The target was a dinitrogenase iron-molybdenum cofactor biosynthesis domain-containing protein from unclassified Bacteroidota.

Target sequence: MSIIGITTTLNNIEKGYVDLSFGRCEYFLILNTEKTSFEFYENIYKKNKDNAGIDSIEFLKQKGVDMIITGNIGSKVMECIDRYKIRLIIAKENNLKLDNIIKKLKLN

Starting nanobody, numbered sequentially along the chain: EVQLVESGGGLVQTGDSLRLSCAASGSISGRIASAWFRQAPGKQRELVARVIGGDSTKYADFAKVRFTISRDTAKQTVYLQMSSLRPEDTAVYYCAVVDLYGPYWGQGTQVTVSS

A model of the two together, with the target as the first chain:
Amino acid sequence: MSIIGITTTLNNIEKGYVDLSFGRCEYFLILNTEKTSFEFYENIYKKNKDNAGIDSIEFLKQKGVDMIITGNIGSKVMECIDRYKIRLIIAKENNLKLDNIIKKLKLN
Amino acid sequence: EVQLVESGGGLVQTGDSLRLSCAASGSISGRIASAWFRQAPGKQRELVARVIGGDSTKYADFAKVRFTISRDTAKQTVYLQMSSLRPEDTAVYYCAVVDLYGPYWGQGTQVTVSS
């Protein structure tokens, strides 16, 4: 089973984009690749003074995420990602639409 | 420009095994998914096997027992191990890889299985 976590700007597949801020993104999108289902979660950590990134990575770990699609990642979060053996996909542009990513995963 | 290159195809006899390889000519930013497709003469292209995310695999019914998809992340290579080949497996086999910027497709490698 593989579960992909994506940091997103909106809780909407058609209108949302990858959010390049890992710990201070607006939402997390959780994709279960075996069940072809998805779920959005509001990022409740985005306004924390400290440890927003650490809290975010622990949240994703608890959801069983084994691949993350996001943007900027701090060194402390990167260490967690390596220790948890989570695969990391780094977006460098803020124009990556969620529905395009979902379509690409169908491989037609 | 990134290009995928398949190798390992050829002419074999019924019952033989082949291992197809797919390598990138350049760097692909993070691989979200990898797959093998095939197209026989006069037929539509069809999925053989895919891997998404960490280890989520899917096989076509004809491939579930006889074929195995795998990947070597360090070498940026994806493989298709084919066993117990049959004449109906004769097709051009295509590699596909998905990253954030698009799917990439190879040009295909011919597999021909004689009686």
């Amino acid at each position: 089973m593989s579960i992909i976590g994506i940091t997103t700007t909106l809780n909407n597949i058609e209108k949302g984009y990858v959010d390049l801020s890992f710990g201070r993104c607006e939402y997390f999108l959780i994709l279960n690749t075996e069940k072809t289902s998805f779920e959005f979660y509001e990022n409740i950590y985005k306004k924390n003074k400290d440890n927003a990134g650490i809290d975010s990575i622990e949240f994703l770990k608890q959801k069983g995420v084994d691949m993350i699609i996001t943007g900027n990642i701090g060194s402390k979060v990167m260490e967690c990602i390596d220790r948890y053996k989570i695969r990391l996909i780094i977006a460098k542009e803020n124009n990556l639409k969620l529905d395009n990513i979902i379509k690409k995963l169908k491989l037609n | 420009e990134v290009q995928l290159v398949e190798s390992g195809g050829g002419l074999v006899q019924t019952g033989d095994s082949l291992r197809l390889s797919c390598a990138a000519s350049g760097s692909i930013s993070g691989r979200i998914a990898s797959a093998w497709f095939r197209q026989a003469p006069g037929k539509q292209r069809e999925l053989v096997a895919r891997v998404i995310g960490g280890d989520s695999t899917k096989y076509a019914d004809f491939a579930k027992v006889r074929f195995t998809i795998s990947r070597d992340t360090a070498k940026q290579t994806v493989y298709l191990q084919m066993s117990s080949l049959r004449p109906e497996d004769t097709a051009v086999y295509y590699c596909a890889v998905v990253d954030l910027y698009g799917p990439y497709w190879g040009q295909g490698t011919q597999v021909t299985v004689s009686s």

All structures and outcomes described here were predicted rather than measured, and real binding may differ.

## Step 1: Leu100 and Pro103

In the binder, leucine 100 was changed to serine and proline 103 to asparagine. This form was predicted to perform far worse than the starting design, which remained the reference, the best design so far. Leu100, in CDR3, had rested against target Ile89, Ala91, Leu96 and Ile101, whereas Pro103 had no steady partner. The variant could not be placed reliably. Serine probably covered that hydrophobic patch poorly, although the two changes were not separated.

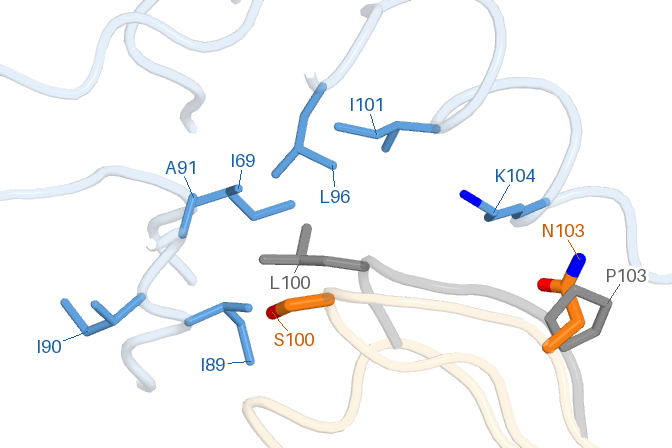
Leucine 100 to serine and proline 103 to asparagine, overlaid on the earlier pose near target Ile89, Leu96 and Lys104, with old side chains gray, new ones orange and target residues blue. Throughout, dashed lines are the polar contacts of just the one model drawn; the text goes by what most predictions agree on, which may be fewer bonds.

## Step 2: Gly53 and Pro103

Glycine 53 to serine was paired with proline 103 to phenylalanine, and the computed verdict was strongly detrimental. No dependable binding arrangement emerged. Gly53, in CDR2, had grazed target Ser2, Ile4, Met67 and Arg87. A side chain there may have crowded this close approach, but the phenylalanine could also have contributed.

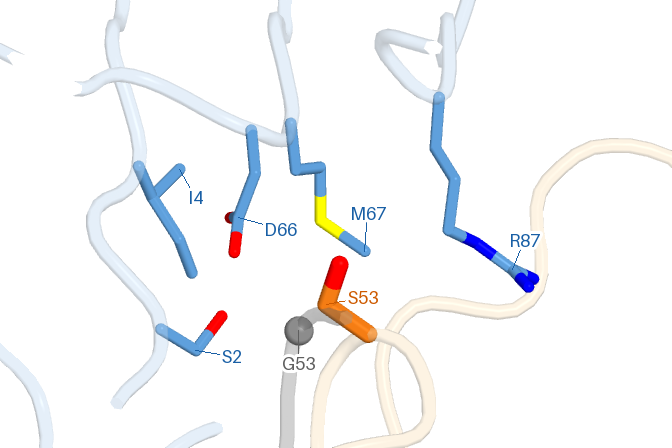
Glycine 53 to serine, beside target Ser2, Ile4, Met67 and Arg87.

## Step 3: Ser56

With serine 56 changed to glycine, the predicted interaction benefited, and this design became the reference. Ser56 had leaned on target Ser2 and hydrogen-bonded to target Thr33; glycine only brushed target Met1 and Ser2. Binder Arg50 also lost its contacts with target Lys106 and Leu107. In exchange, the backbone of binder Gly54 gained hydrogen bonds to target Asp66 and Arg87, suggesting that a more flexible CDR2 could settle more favorably.

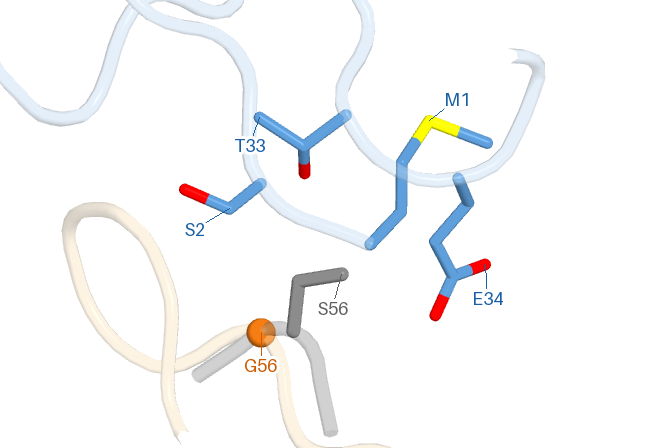
Serine 56 to glycine, near target Met1, Ser2 and Thr33.

## Step 4: Asp55 and Val98

Aspartate 55 was changed to proline and valine 98 to aspartate. In the model, this form fared far worse than the reference and found no reliable position. Asp55 had made only glancing contacts, but Val98 had lain against target Lys104 and Leu107. Burying a carboxylate beside leucine was probably costly despite the nearby lysine, and proline may have constrained CDR2.

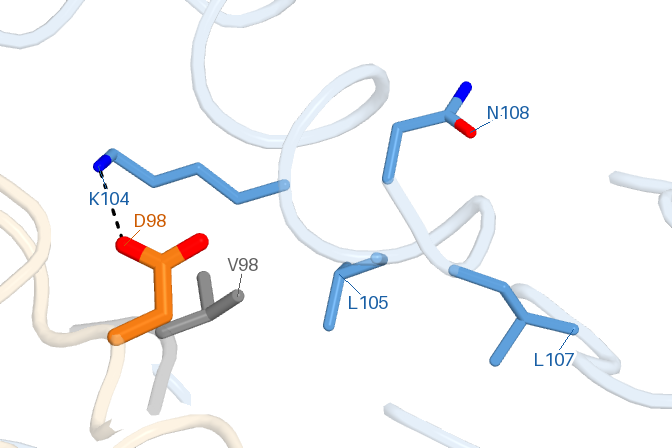
Valine 98 to aspartate, facing target Lys104, Leu105 and Leu107.

## Step 5: Gly102

Glycine 102 to serine was judged detrimental in the prediction. Both residues merely skimmed target Lys104, so the local contact explained little. Elsewhere, some contacts formed, but binder Ile32 left target Ile69, and hydrogen bonds from binder Arg45 to target Asn108 and binder Ile52 to target Ser2 disappeared. The cost may have been indirect, transmitted through the shape of CDR3.

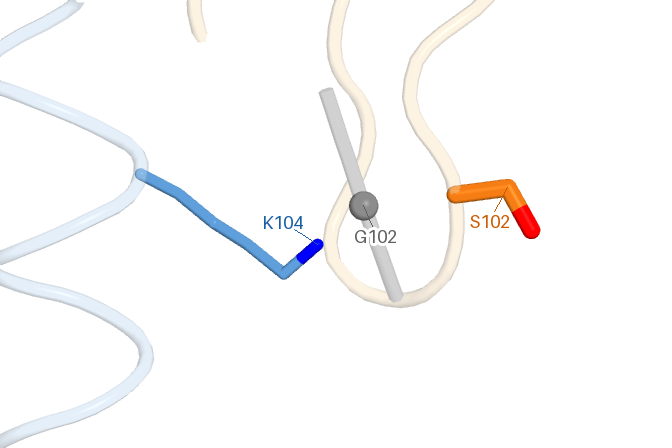
Glycine 102 to serine, next to target Lys104.

## Step 6: Ile32 and Tyr101

When isoleucine 32 was changed to valine and tyrosine 101 to phenylalanine, the modelled interaction suffered greatly, leaving no credible complex. Ile32, in CDR1, had packed against target Met67, Ile69 and Leu105, while Tyr101 had touched and hydrogen-bonded to target Glu93. One change shortened a hydrophobic side chain and the other removed a hydroxyl suited to a carboxylate; either could have mattered.

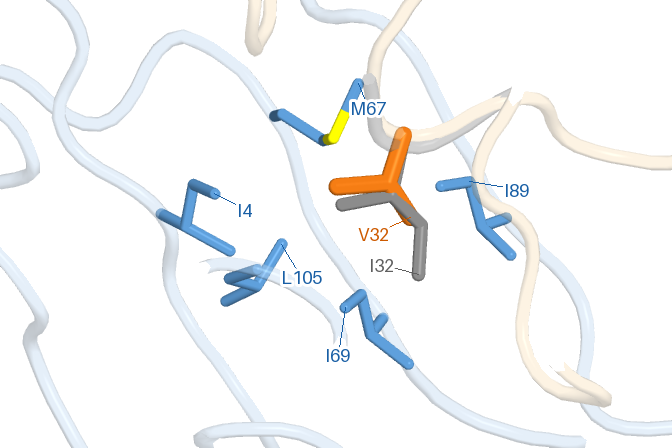
Isoleucine 32 to valine, among target Met67, Ile69 and Leu105.

## Step 7: Arg50 and Pro103

The form combining arginine 50 to asparagine with proline 103 to phenylalanine was expected to perform worse than the reference. Arg50 had scarcely reached target Thr33, and Pro103 had rested on target Lys104. Both new residues settled on target Leu107, while binder Phe37 lost that contact and binder Arg45 lost its bond to target Asn108. The new packing may simply have displaced useful framework contacts.

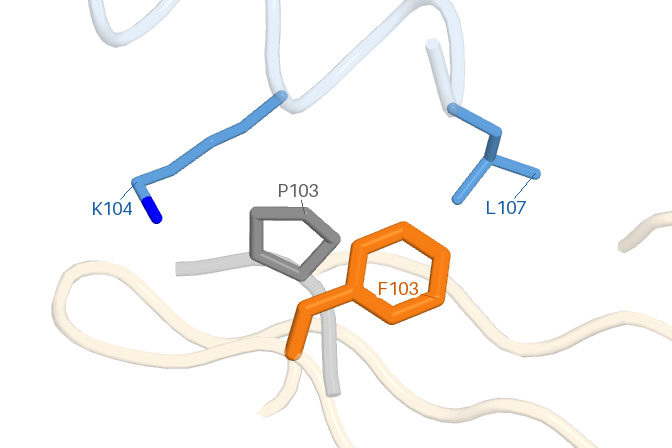
Proline 103 to phenylalanine, with target Lys104 and Leu107.

## Step 8: Arg50

Arginine 50 to serine was assessed alone, and the predicted effect was detrimental. A faint contact with target Thr33 gave way to an equally faint one with target Leu107, and binder Ile52 lost its backbone hydrogen bond to target Ser2. Arginine may therefore have supported the surrounding interface while making little direct contact itself.

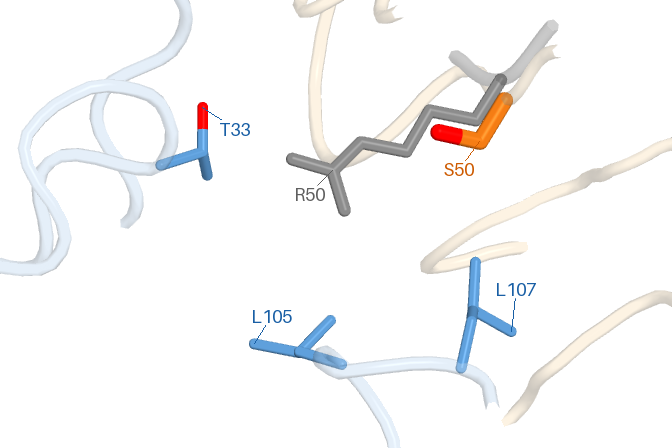
Arginine 50 to serine, near target Thr33, Leu105 and Leu107.

## Step 9: Gly54 and Gly56

Glycine 54 was changed to phenylalanine and glycine 56 back to serine. The computed interaction suffered severely, and the binder's placement became uncertain. The Gly54 backbone had bonded to target Ser2, Asp66 and Arg87, while Gly56 had hardly touched the target. Restoring serine undid an earlier gain, and removing both glycines probably made that bonding geometry harder to reach.

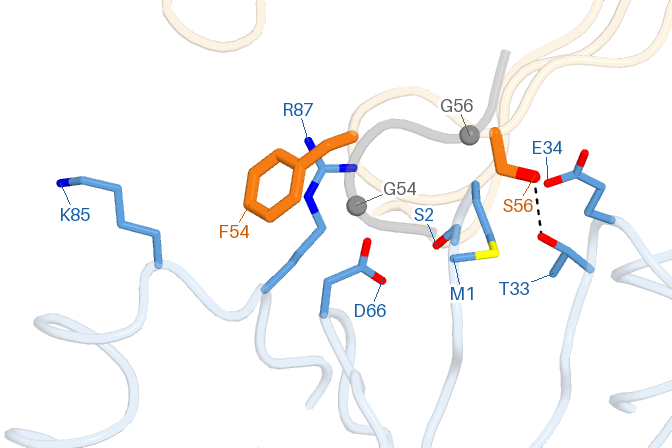
Glycine 54 to phenylalanine and glycine 56 to serine, near target Ser2, Thr33, Asp66 and Arg87.

## Step 10: Ile32

Isoleucine 32 to valine was now made alone, and this form was predicted to perform far worse than the reference. Of target Met67, Ile69 and Leu105, valine retained only Leu105. Other contacts rearranged, with binder Phe37, Arg45 and Pro103 each losing a partner. Removing a single methylene group was thus enough for a large penalty, apparently because isoleucine's reach was needed to span this hydrophobic surface.

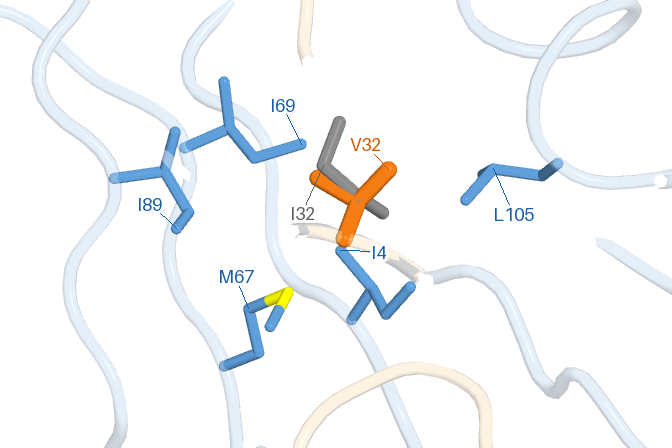
Isoleucine 32 to valine, with target Ile4, Met67, Ile69, Ile89 and Leu105.

## Step 11: Arg31

For arginine 31 to methionine, the computed verdict was beneficial, and the variant became the reference. Neither residue did more than graze target Met67 and Ile89. The gains lay elsewhere: binder Ile32 reached target Ile89, and the backbones of binder Leu100 and Tyr101 hydrogen-bonded to target Lys104. Removing a charge beside a nonpolar surface may have helped the neighboring loops settle.

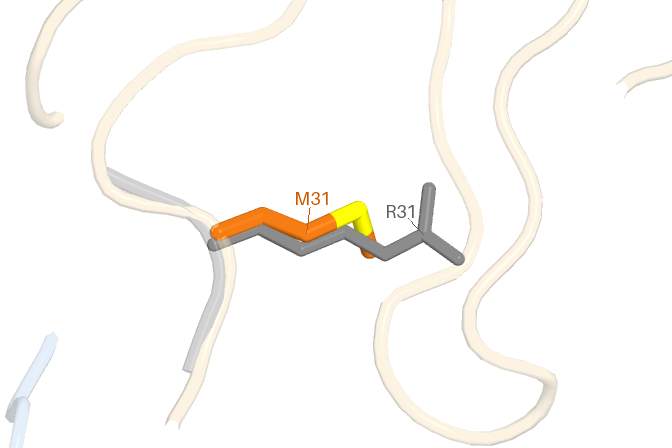
Arginine 31 to methionine, with no target residue close enough to be drawn.

## Step 12: Gly30

After glycine 30 was changed to serine, the predicted interaction suffered. Serine pressed against target Ile89, which glycine had only skirted, but binder Ile32 lost target Ile69 and binder Tyr101 lost target Leu96. A contact made by a small polar residue seemed a poor exchange for that hydrophobic packing.

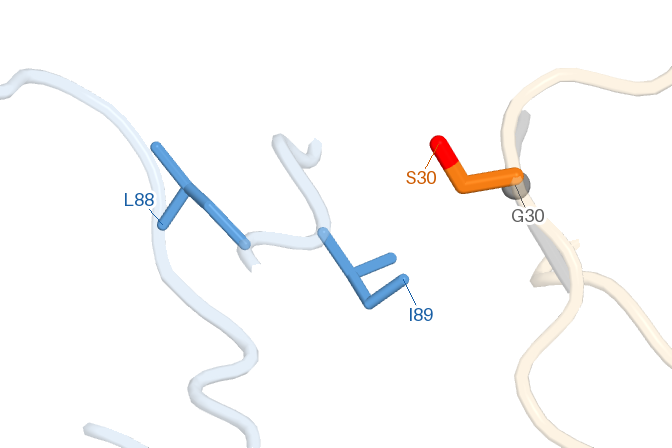
Glycine 30 to serine, beside target Leu88 and Ile89.

## Step 13: Gly53 and Asp55

Glycine 53 was changed to phenylalanine and aspartate 55 to leucine. Against the target, this form was expected to do far worse than the reference. Phe53 packed against target Ser2, Ile4, Met67 and Arg87, but leucine could not keep the salt bridge between Asp55 and target Arg87. The binder shifted, and its Ile32 left target Ile69 and Ile89. The added bulk, the lost charge or both may have unseated it.

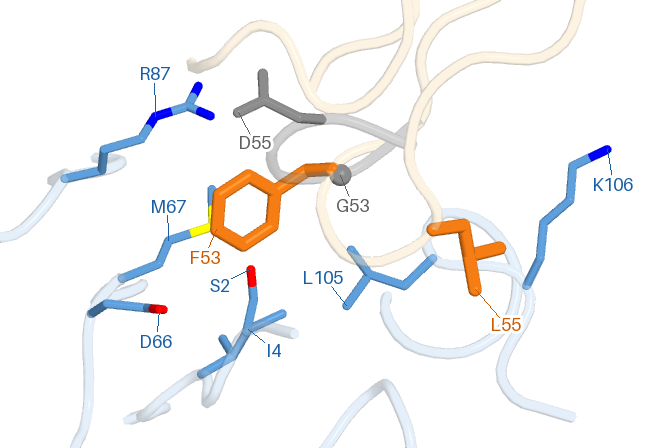
Glycine 53 to phenylalanine and aspartate 55 to leucine near target Ser2, Met67, Arg87 and Lys106, with the old binder laid onto the new pose.

## Step 14: Ser29 and Gly30

Serine 29 to aspartate, together with glycine 30 to arginine, was judged detrimental in the model. Both positions stayed in marginal contact with target Ile89, and Asp29 also brushed target Leu88. Neither new charge found a partner on the target, and binder Tyr101 lost its backbone bond to target Lys104, which may account for part of the decline.

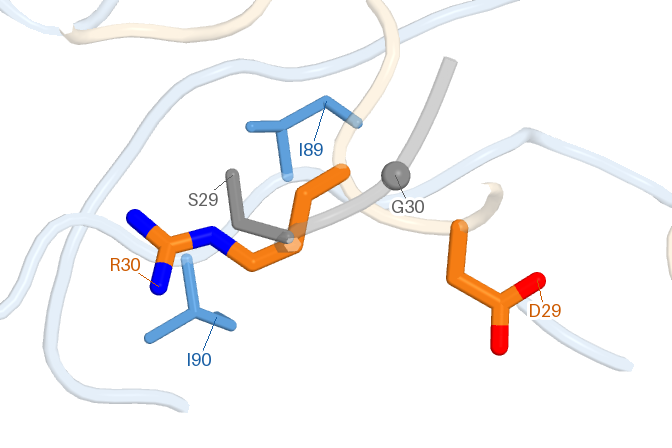
Serine 29 to aspartate and glycine 30 to arginine near target Ile89 and Ile90, with the old binder laid onto the new pose.

## Step 15: Gly54

With glycine 54 changed to tyrosine, the modelled interaction suffered. The backbone bond to target Ser2 survived, but those to target Asp66 and Arg87 were replaced by packing. Binder Ile52 also lost its own bond to target Ser2. This polar part of the target appeared better served by backbone hydrogen bonds than by an aromatic ring.

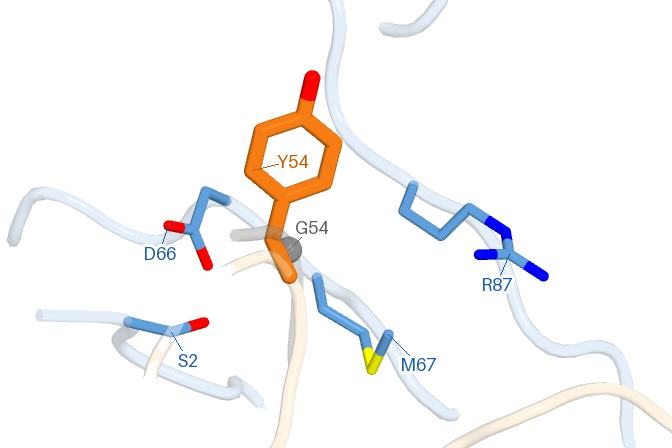
Glycine 54 to tyrosine, facing target Ser2, Asp66 and Arg87.

## Step 16: Gly53 and Leu100

The form carrying glycine 53 to alanine and leucine 100 to threonine was predicted to perform far worse than the reference, with no trustworthy placement. Alanine added a methyl group where CDR2 passed close to target Ser2 and Met67. Threonine, shorter and more polar than leucine, was probably a poor match for target Ile89, Ala91 and Leu96. The two effects could not be disentangled.

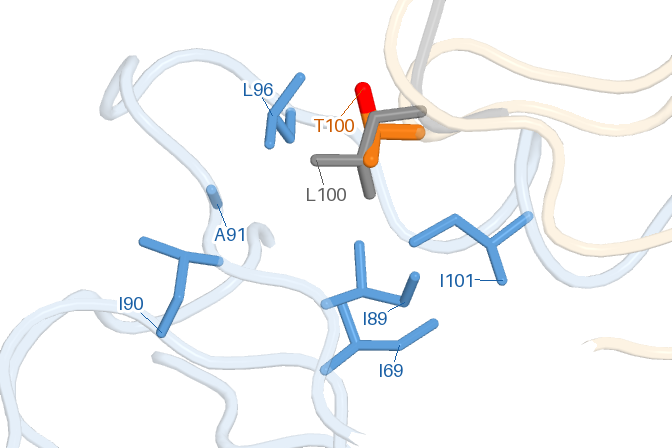
Leucine 100 to threonine, among target Ile89, Ala91, Leu96 and Ile101.

## Step 17: Ser29 and Ala33

Serine 29 to valine was combined with alanine 33 to methionine. The predicted verdict was beneficial, and both changes entered the reference. Val29, like serine, only grazed target Ile89, whereas Met33 packed against target Leu105 and Leu107, which alanine had hardly reached. Binder Val98 gained target Leu105, and binder Tyr101 bonded to target Glu93. Methionine plausibly filled spare hydrophobic space, although its contribution was not isolated.

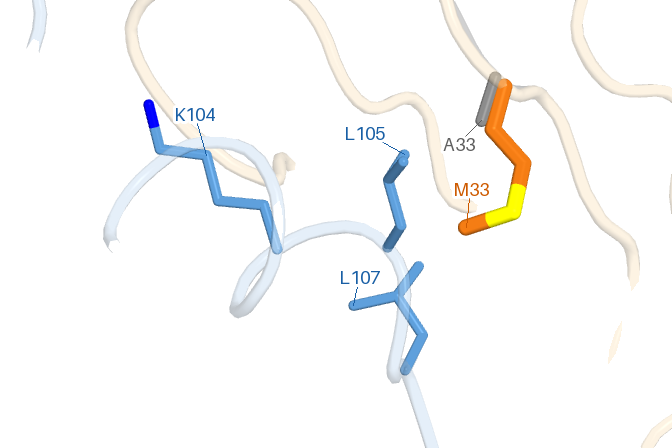
Alanine 33 to methionine, beside target Lys104, Leu105 and Leu107.

## Step 18: Ile32

When isoleucine 32 was changed to proline, the computed interaction suffered greatly, and the reference was retained. Ile32 had rested on target Ile69 and Leu105; the variant gave no reliable complex. Like valine, proline probably lacked the necessary reach, and its ring may also have distorted CDR1.

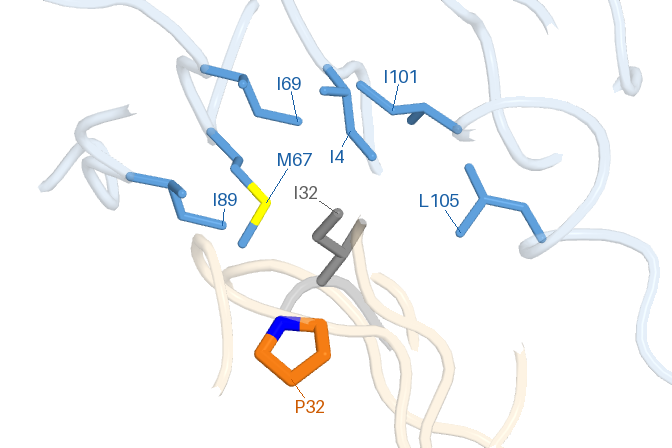
Isoleucine 32 to proline, overlaid on the earlier pose near target Met67, Ile69 and Leu105.

## The resulting design

The best design came from step 17 and was predicted to be far better than the start. It carried serine 29 to valine, arginine 31 to methionine, alanine 33 to methionine and serine 56 to glycine, and its interface was modelled with confidence.

Final sequence: EVQLVESGGGLVQTGDSLRLSCAASGSIVGMIMSAWFRQAPGKQRELVARVIGGDGTKYADFAKVRFTISRDTAKQTVYLQMSSLRPEDTAVYYCAVVDLYGPYWGQGTQVTVSS

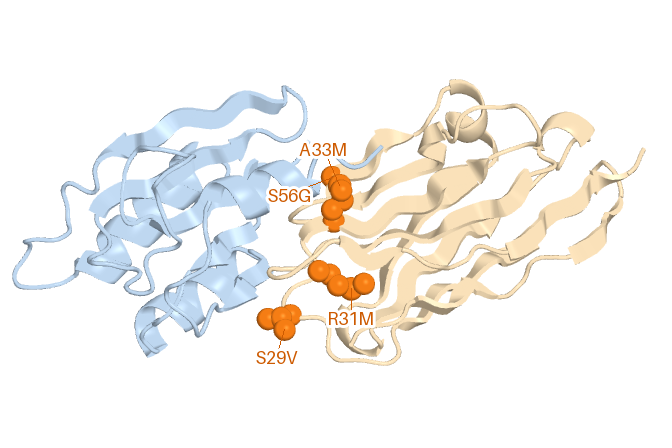
The final complex, with the target pale blue, the binder pale orange and side chains that differ from the start as orange spheres.

The predictions favored nonpolar side chains long enough to cover the target's hydrophobic surface. The clearest case was binder Ile32, on target Ile69 and Leu105, where even valine fell far short. Binder Met33 and Val98 covered target Leu105 and Leu107, and binder Leu100 covered target Ile89, Ala91 and Leu96. Around them, binder Tyr101 bonded to target Glu93, the CDR3 backbone engaged target Lys104, and framework Phe37 and Arg45 held the target's C-terminal end.

At the polar patch of target Ser2, Asp66 and Arg87, the predictions favored a lean CDR2, with glycines at 53, 54 and 56, a backbone free to form hydrogen bonds, Asp55 for the salt bridge and Arg50 retained nearby. They disfavored replacing these glycines or those at binder positions 30 and 102, and putting polar residues at 98 or 100, although the evidence for 53, 55, 98 and 100 came only from paired changes. New contacts were generally unhelpful when they cost the packing of binder Ile32 or the backbone hydrogen bonds of CDR2.